Side-chain replacements in a minibinder for GTP cyclohydrolase 1

The target was GTP cyclohydrolase 1 from Microbacteriaceae.

Target sequence: MGVDRARIEAAVAELILAIGEDPGREGLATTPARVAEAYAEFFSGVGADPLRHLRETFPLPEKDAAPQPVIVTGIAFRSICEHHLLPFTGVAHLAYVPGERIVGLGRLPRVVDDLASRPQMQERLGEQIAEALERGLGARVSP

Starting binder sequence: LVLVILQIGNKLYFYVRGGKAKSAAVDKNFKIYKLKMKKDDDDDDDDDDEYEVILILKNDDGNEEIIKFKMKVKR

Predicted structure:
């Protein structure tokens, strides 16, 4: 499942040649392996189900007549623009209004990281995060 | 109701699910310093729930700007 490091390593060596550099020169000799390792992290979300982070839920303590929003701010993320495979970064701020169940706060940044660790566009990334939270927090209970 | 705000560079992008919001993606030179969301305590009309969103933005000069808007739970 996921990233084929050997294929990435070979492709990066070819990329170094294609840009007119020597993949054997000092400074570049280990670059294909290092890029393959980095790309395994950068694309660790490809094919993954981000909802897996939201499976463990807890009931709200005490039955509240008016549940308060859950807010998590300052979620740094790094993603890769699908148009040119160059990185972009940002900060995500999330809020949801719980129904009967909540998730641990540390789970929300994991959803962001999963979806960001793919070739992305900023517009799609935001839509996918919102959809994943809606589905993971709202769709699990349907009469 | 889900609100997602992405800050990328000097721009803010807003995404809402399960409700309505009056805001769209906003191009600002300010960064989000604080996000607050609070149930509107005086809303007893036939709409189920309404939440006030308060964004406190700061720029590099320390100037602050406050953006407020409301979101309704979609029924």

All structures and outcomes here are predictions, with no measurement of affinity behind them.

The first variant, Y15F/K28P/M71L, ranked about level with the starting design, which remained the parent. On the binder's second strand, Y15 had hydrogen-bonded to target Q122 and rested against target E123, G126 and E127. Phenylalanine, lacking the hydroxyl, lost the hydrogen bonding but kept the packing, which suggested that the ring mattered more. Binder positions 28 and 71 lay outside the interface.

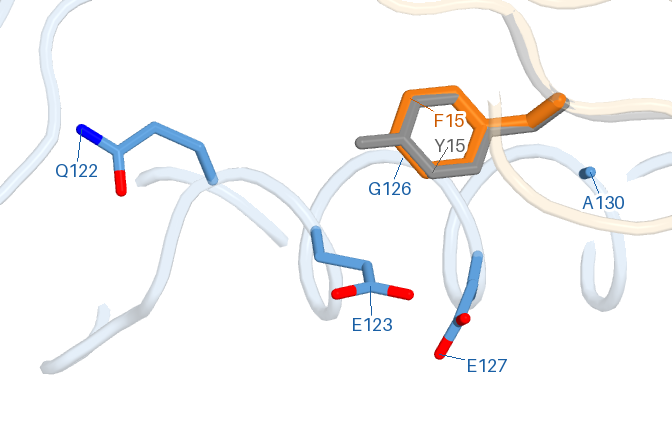
Y15F beside target Q122, E123, G126 and E127, with the old side chain in gray, the new one in orange and target residues in blue. In every panel, a dashed line is a polar contact in that particular model; the description keeps to bonds found in a majority of the models.

L1M/R17A/L35I ranked higher and became the parent. At the binder's N-terminus, methionine preserved the backbone hydrogen bond to target V97. In a binder loop, R17A gave up a salt bridge to target E134 and contact with E131, while staying against A130 and E134. On the fourth strand, I35 retained target I71 and T73 and added H93. Isoleucine is β-branched and suits strands, which may have helped, but no replacement was tested alone.

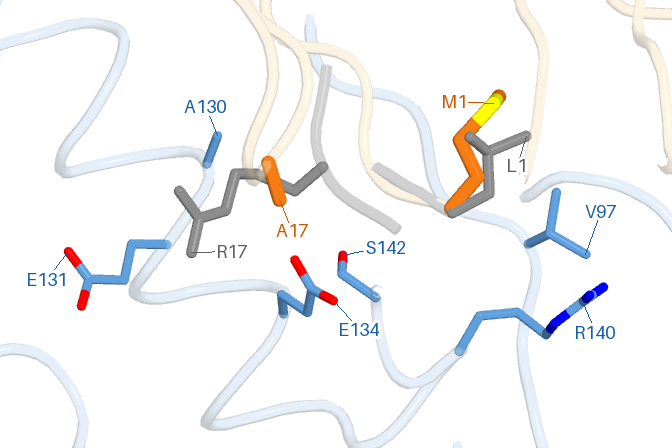
L1M and R17A, with target V97, A130, E131 and E134.

L3I/V4N ranked lower than this parent. Both sites lay on the binder's first strand, which paired with a target strand, and I3 kept the backbone hydrogen bond to target A95. V4 had sat among target L94, I129 and A130. Asparagine stayed there and hydrogen-bonded to the backbone of target G126, while binder V2 gained contacts with target Y96 and E134. These additions probably did not repay the cost of placing an amide among nonpolar side chains.

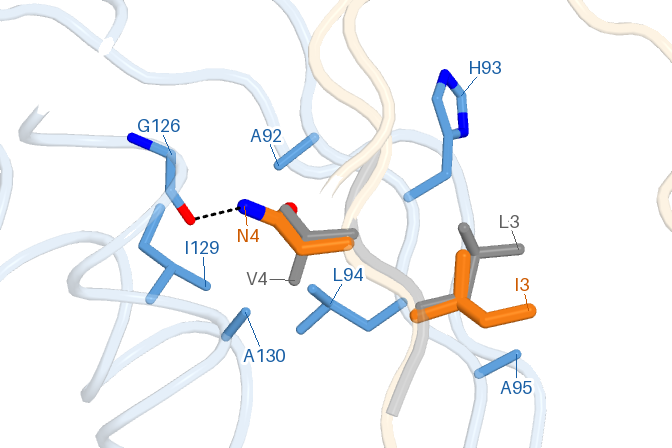
V4N and L3I, with target L94, A95, G126, I129 and A130.

Y15F/K28P/M37L ranked higher, and all three replacements were carried forward. F15 again traded hydrogen bonding to target Q122 for packing alone, and P28 stayed clear of the target. On the fourth strand, M37 had touched target P69 and I71, whereas leucine met only P69. The earlier neutral result with Y15F/K28P made M37L a candidate for the gain, but the parent and the third replacement both differed, and the contacts offered no explanation.

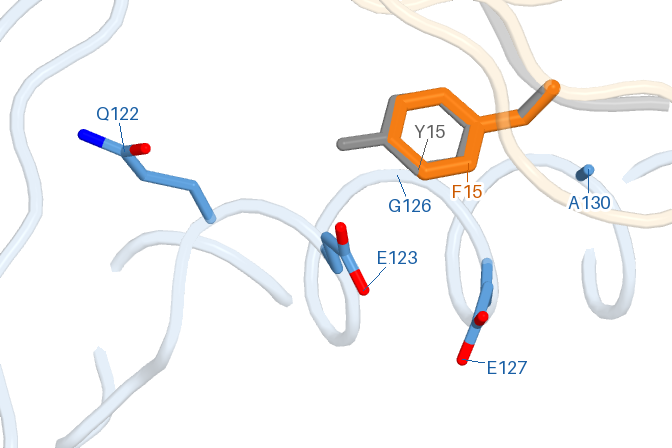
Y15F, with target Q122, E123, G126, E127 and A130.

With M1F/V2S/I32L, the design ranked lower. V2 had nestled against A130, L133 and E134 on a target helix. Serine hydrogen-bonded to the backbone of A130 but packed only against L133, plausibly covering too little of this patch. Binder F1 held on to target V97 and lost Y96. Binder L32 still touched target H93, although binder I35 no longer did.

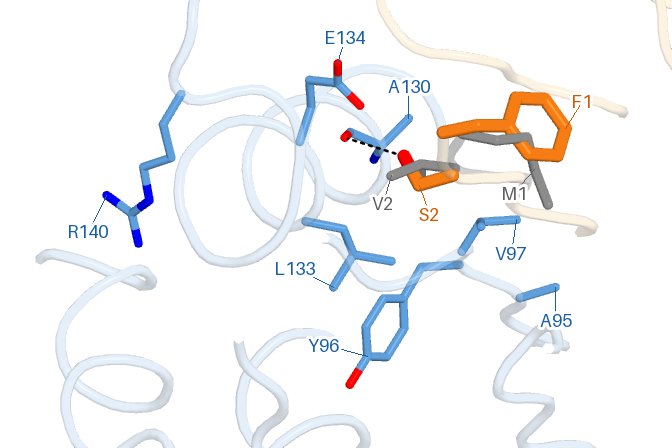
V2S and M1F, with target Y96, V97, A130, L133 and E134.

Q7N/A24V/K58I also ranked below the parent. Binder residue 7 formed the same backbone hydrogen bond with target V91 before and after, and binder positions 24 and 58 were away from the interface, so the contacts did not account for the loss. Asparagine's weaker preference for strands, or an effect on the binder's own fold, may have contributed.

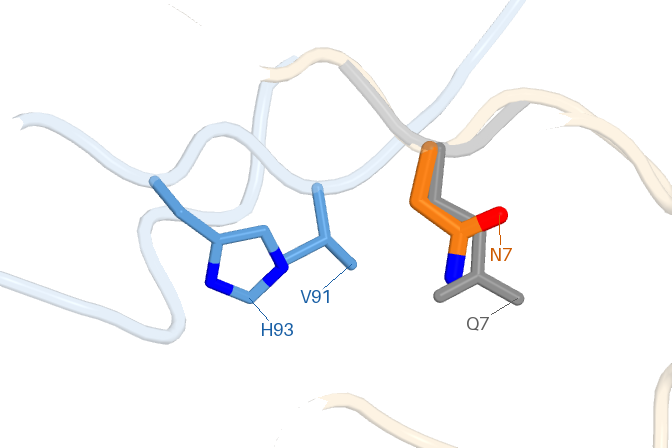
Q7N, with target V91 and H93.

V4Y/A17K/I35V ranked far lower. The binder took a different pose, in which Y4 had left target L94, I129 and A130 for Y96, L133, E134 and L137, with hydrogen bonds to the backbone of L133 and G138. Binder K17 only grazed target E134 and G138, and binder V35 met target P69 and I71 instead of I71, T73 and H93. A likely reading was that tyrosine was too large for the valine's site and displaced the strand.

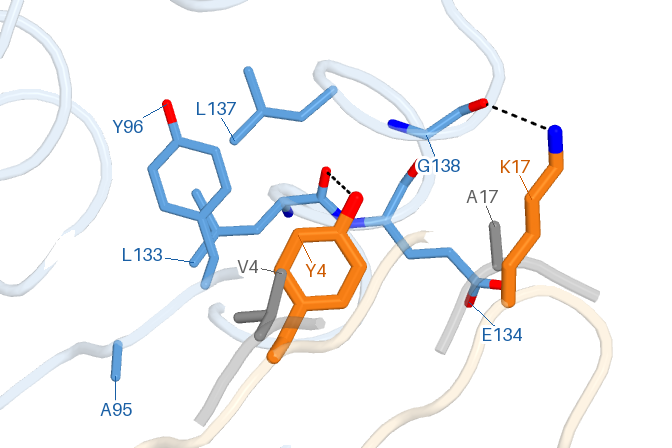
V4Y and A17K, with the old binder laid onto the new pose, near target Y96, L133, E134, L137 and G138.

Y13N/Y51W/K74R left the ranking essentially unchanged, and the parent was kept. On the binder's second strand, Y13 had hydrogen-bonded to target Q122, which the shorter asparagine scarcely reached. Binder W51 added target P69 to the tyrosine's contact with V97, and binder position 74 was off the interface. Either these peripheral changes mattered little or they offset each other.

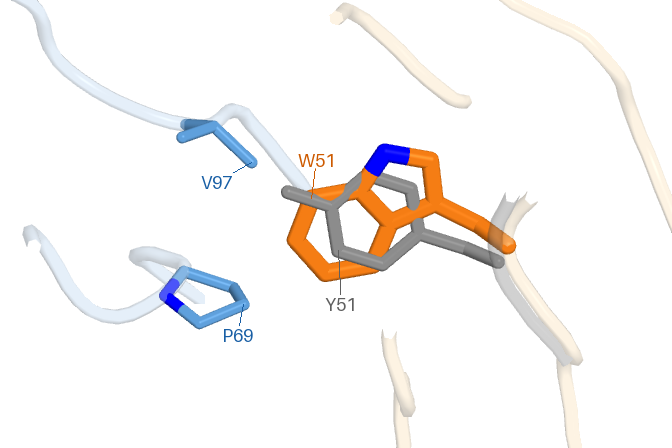
Y51W, with target P69 and V97.

I5H/I8L ranked far lower. No reliable placement of the binder was predicted, so the new contacts could not be read. In the parent, I5 had lain against target H93 and shared backbone hydrogen bonding with it, while I8 sat against target F77, F88 and Q122. Removing two β-branched residues may have weakened the pairing strand or spoiled its fit, and either replacement could have been responsible.

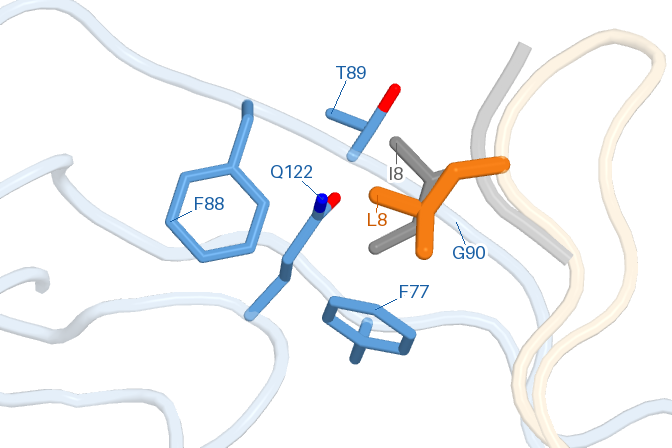
I8L, with target F77, F88 and Q122.

For L6I/I35E/R75K, the ranking was again far lower. Binder L6 had reached target F77, A92, L125 and G126, and isoleucine, which branches closer to the backbone, lost L125. Binder E35 lost target H93 and hardly met I71 and T73, consistent with a carboxylate being a poor substitute for nonpolar packing. Binder Y51 also let go of target V97, while position 75 stayed outside the interface.

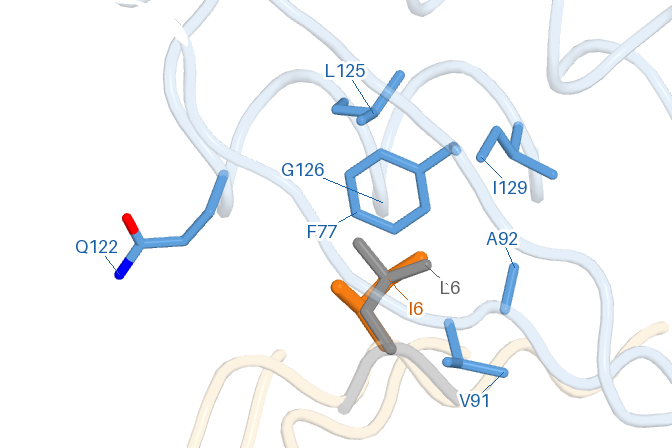
L6I, with target F77, A92, L125 and G126.

V2M/L3I/L37Y ranked far below the parent. Binder M2 kept target L133 but exchanged A130 and E134 for Y96, and I3 retained its backbone bond to target A95. Binder Y37 extended from target P69 to A95. Meanwhile binder M1 lost its packing against target V97, and I35 lost T73 and H93. The longer side chains may have disturbed the seating of their neighbors.

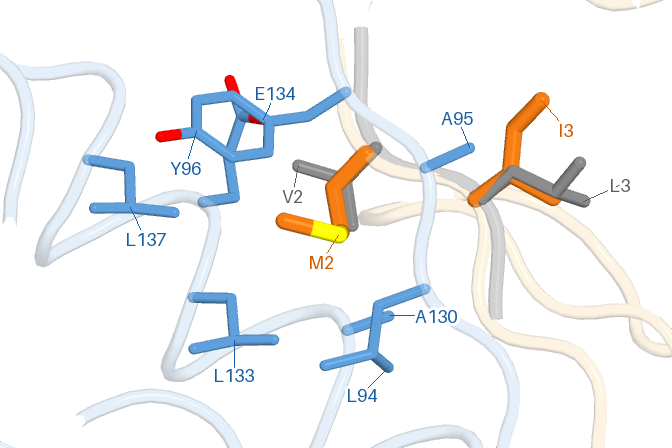
V2M and L3I, with target A95, Y96, A130, L133 and E134.

V2T/L3I/L37W ranked lower. Threonine resembles valine in shape, yet binder T2 packed only against target L133 and hydrogen-bonded to E134. Like serine and methionine, it gave up packing against A130. Binder I3 kept its backbone bond, and W37 spread across target P69, A95, Y96 and V97. Broader contact was thus no guarantee of a better design.

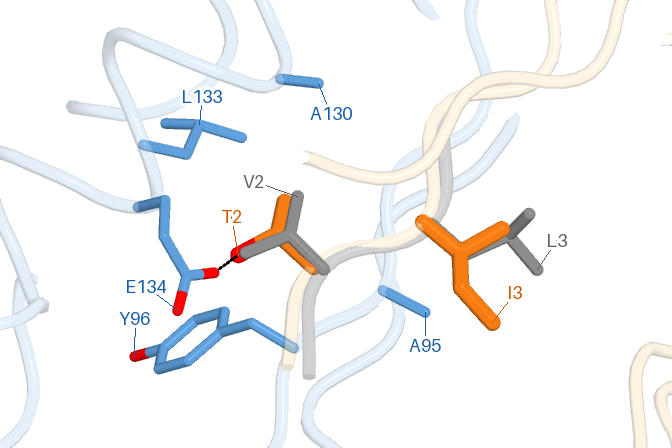
V2T and L3I, with target A95, A130, L133 and E134.

L3I/Y13D ranked lower as well. The backbone bond from binder residue 3 to target A95 survived, but D13 lost the hydrogen bond to target Q122, and binder V2 slipped off target A130. Since asparagine had been tolerated at position 13, the missing bond alone was an unlikely cause. Aspartate's charge near the acidic target E123 was one possibility. L3I was another, as every variant containing it had ranked lower, though it was never isolated.

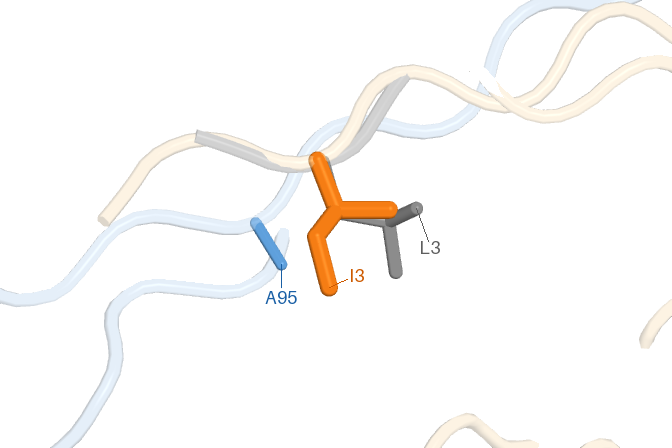
L3I, with target A95.

G18N/F69V ranked higher and became the new parent. In a binder loop, N18 brushed target E134, where glycine had made no lasting contact. Binder position 69, on the sixth strand, remained away from the target. Binder L3 gained packing against target A95, while Y51 lost V97. These small shifts did not clearly explain the gain, which may have arisen within the binder's fold.

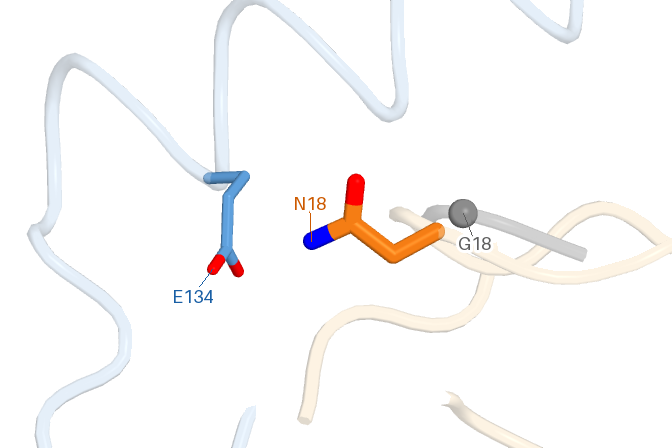
G18N, with target E134.

Y13N/Y51W/I67V ranked about the same as the new parent and was not retained. Binder N13 all but lost the tyrosine's contact with target Q122, W51 restored contact with target V97, and binder position 67 lay outside the interface. The Y13N/Y51W pair had now appeared in neutral variants of two different parents.

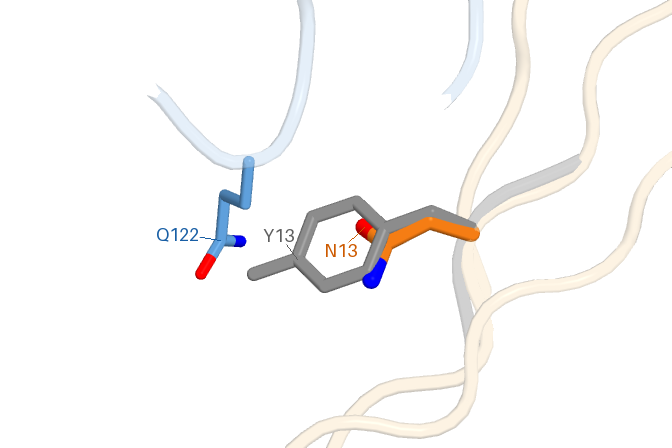
Y13N, with target Q122.

L6F/N18Q/R75E ranked lower. Binder F6 kept the leucine's partners and added target Q122 and I129, and Y13 regained its hydrogen bond to Q122. However, binder M1, V2 and I8 lost their packing against target V97, A130 and F88, respectively, suggesting that the larger ring had shifted the first strand. Binder Q18 lost the faint contact with target E134, and position 75 still made none.

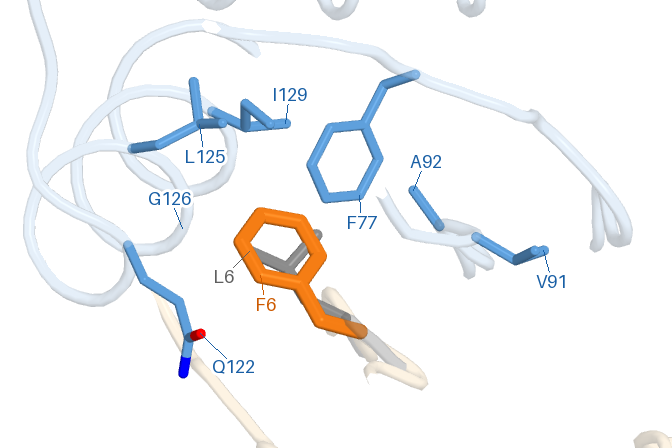
L6F, with target F77, A92, Q122, L125, G126 and I129.

The best design overall was therefore the G18N/F69V variant, carrying L1M/Y15F/R17A/G18N/K28P/L35I/M37L/F69V relative to the start. It ranked far higher than the starting design, and its interface was predicted with confidence.

Final binder sequence: MVLVILQIGNKLYFFVANGKAKSAAVDPNFKIYKIKLKKDDDDDDDDDDEYEVILILKNDDGNEEIIKVKMKVKR

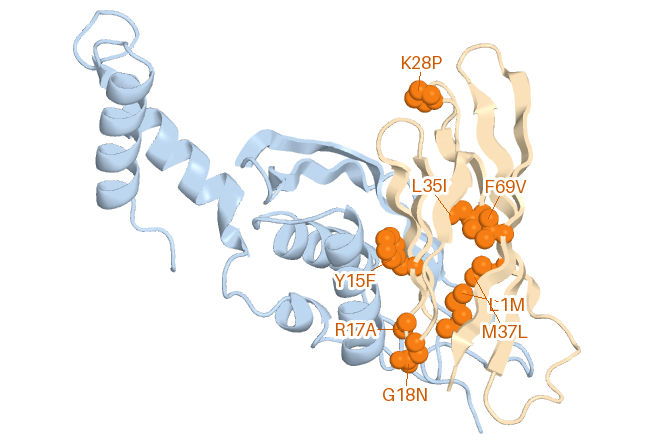
The final complex, with the target in pale blue, the binder in pale orange and the side chains that differ from the start as orange spheres.

For this target, the predictions favored a binder strand whose residues 1, 3, 5 and 7 made backbone hydrogen bonds with target V97, A95, H93 and V91. The alternating side chains were best left aliphatic and closely sized: V2 against target A130, L133 and E134, V4 among L94, I129 and A130, L6 against F77, A92, L125 and G126, and I8 against F77, F88 and Q122. Binder L3, I5 and Q7 were also best retained.

Around that strand, the predictions favored binder I32 against target H93, I35 across I71, T73 and H93, and L37 beside P69. An aromatic ring at binder position 15 covered target E123, G126 and E127 without needing a hydroxyl. Alanine served at binder position 17 without the salt bridge to target E134, and positions 13 and 51 allowed some variation.

The changes to avoid, with the caution that all were tested in combinations, were polar or larger residues at binder positions 2 and 4, a different shape at 6, a carboxylate at 13 or 35, and large aromatics at 37. Preserving the nonpolar fit along the paired strand appeared to matter more for predicted binding than adding hydrogen bonds or bulk.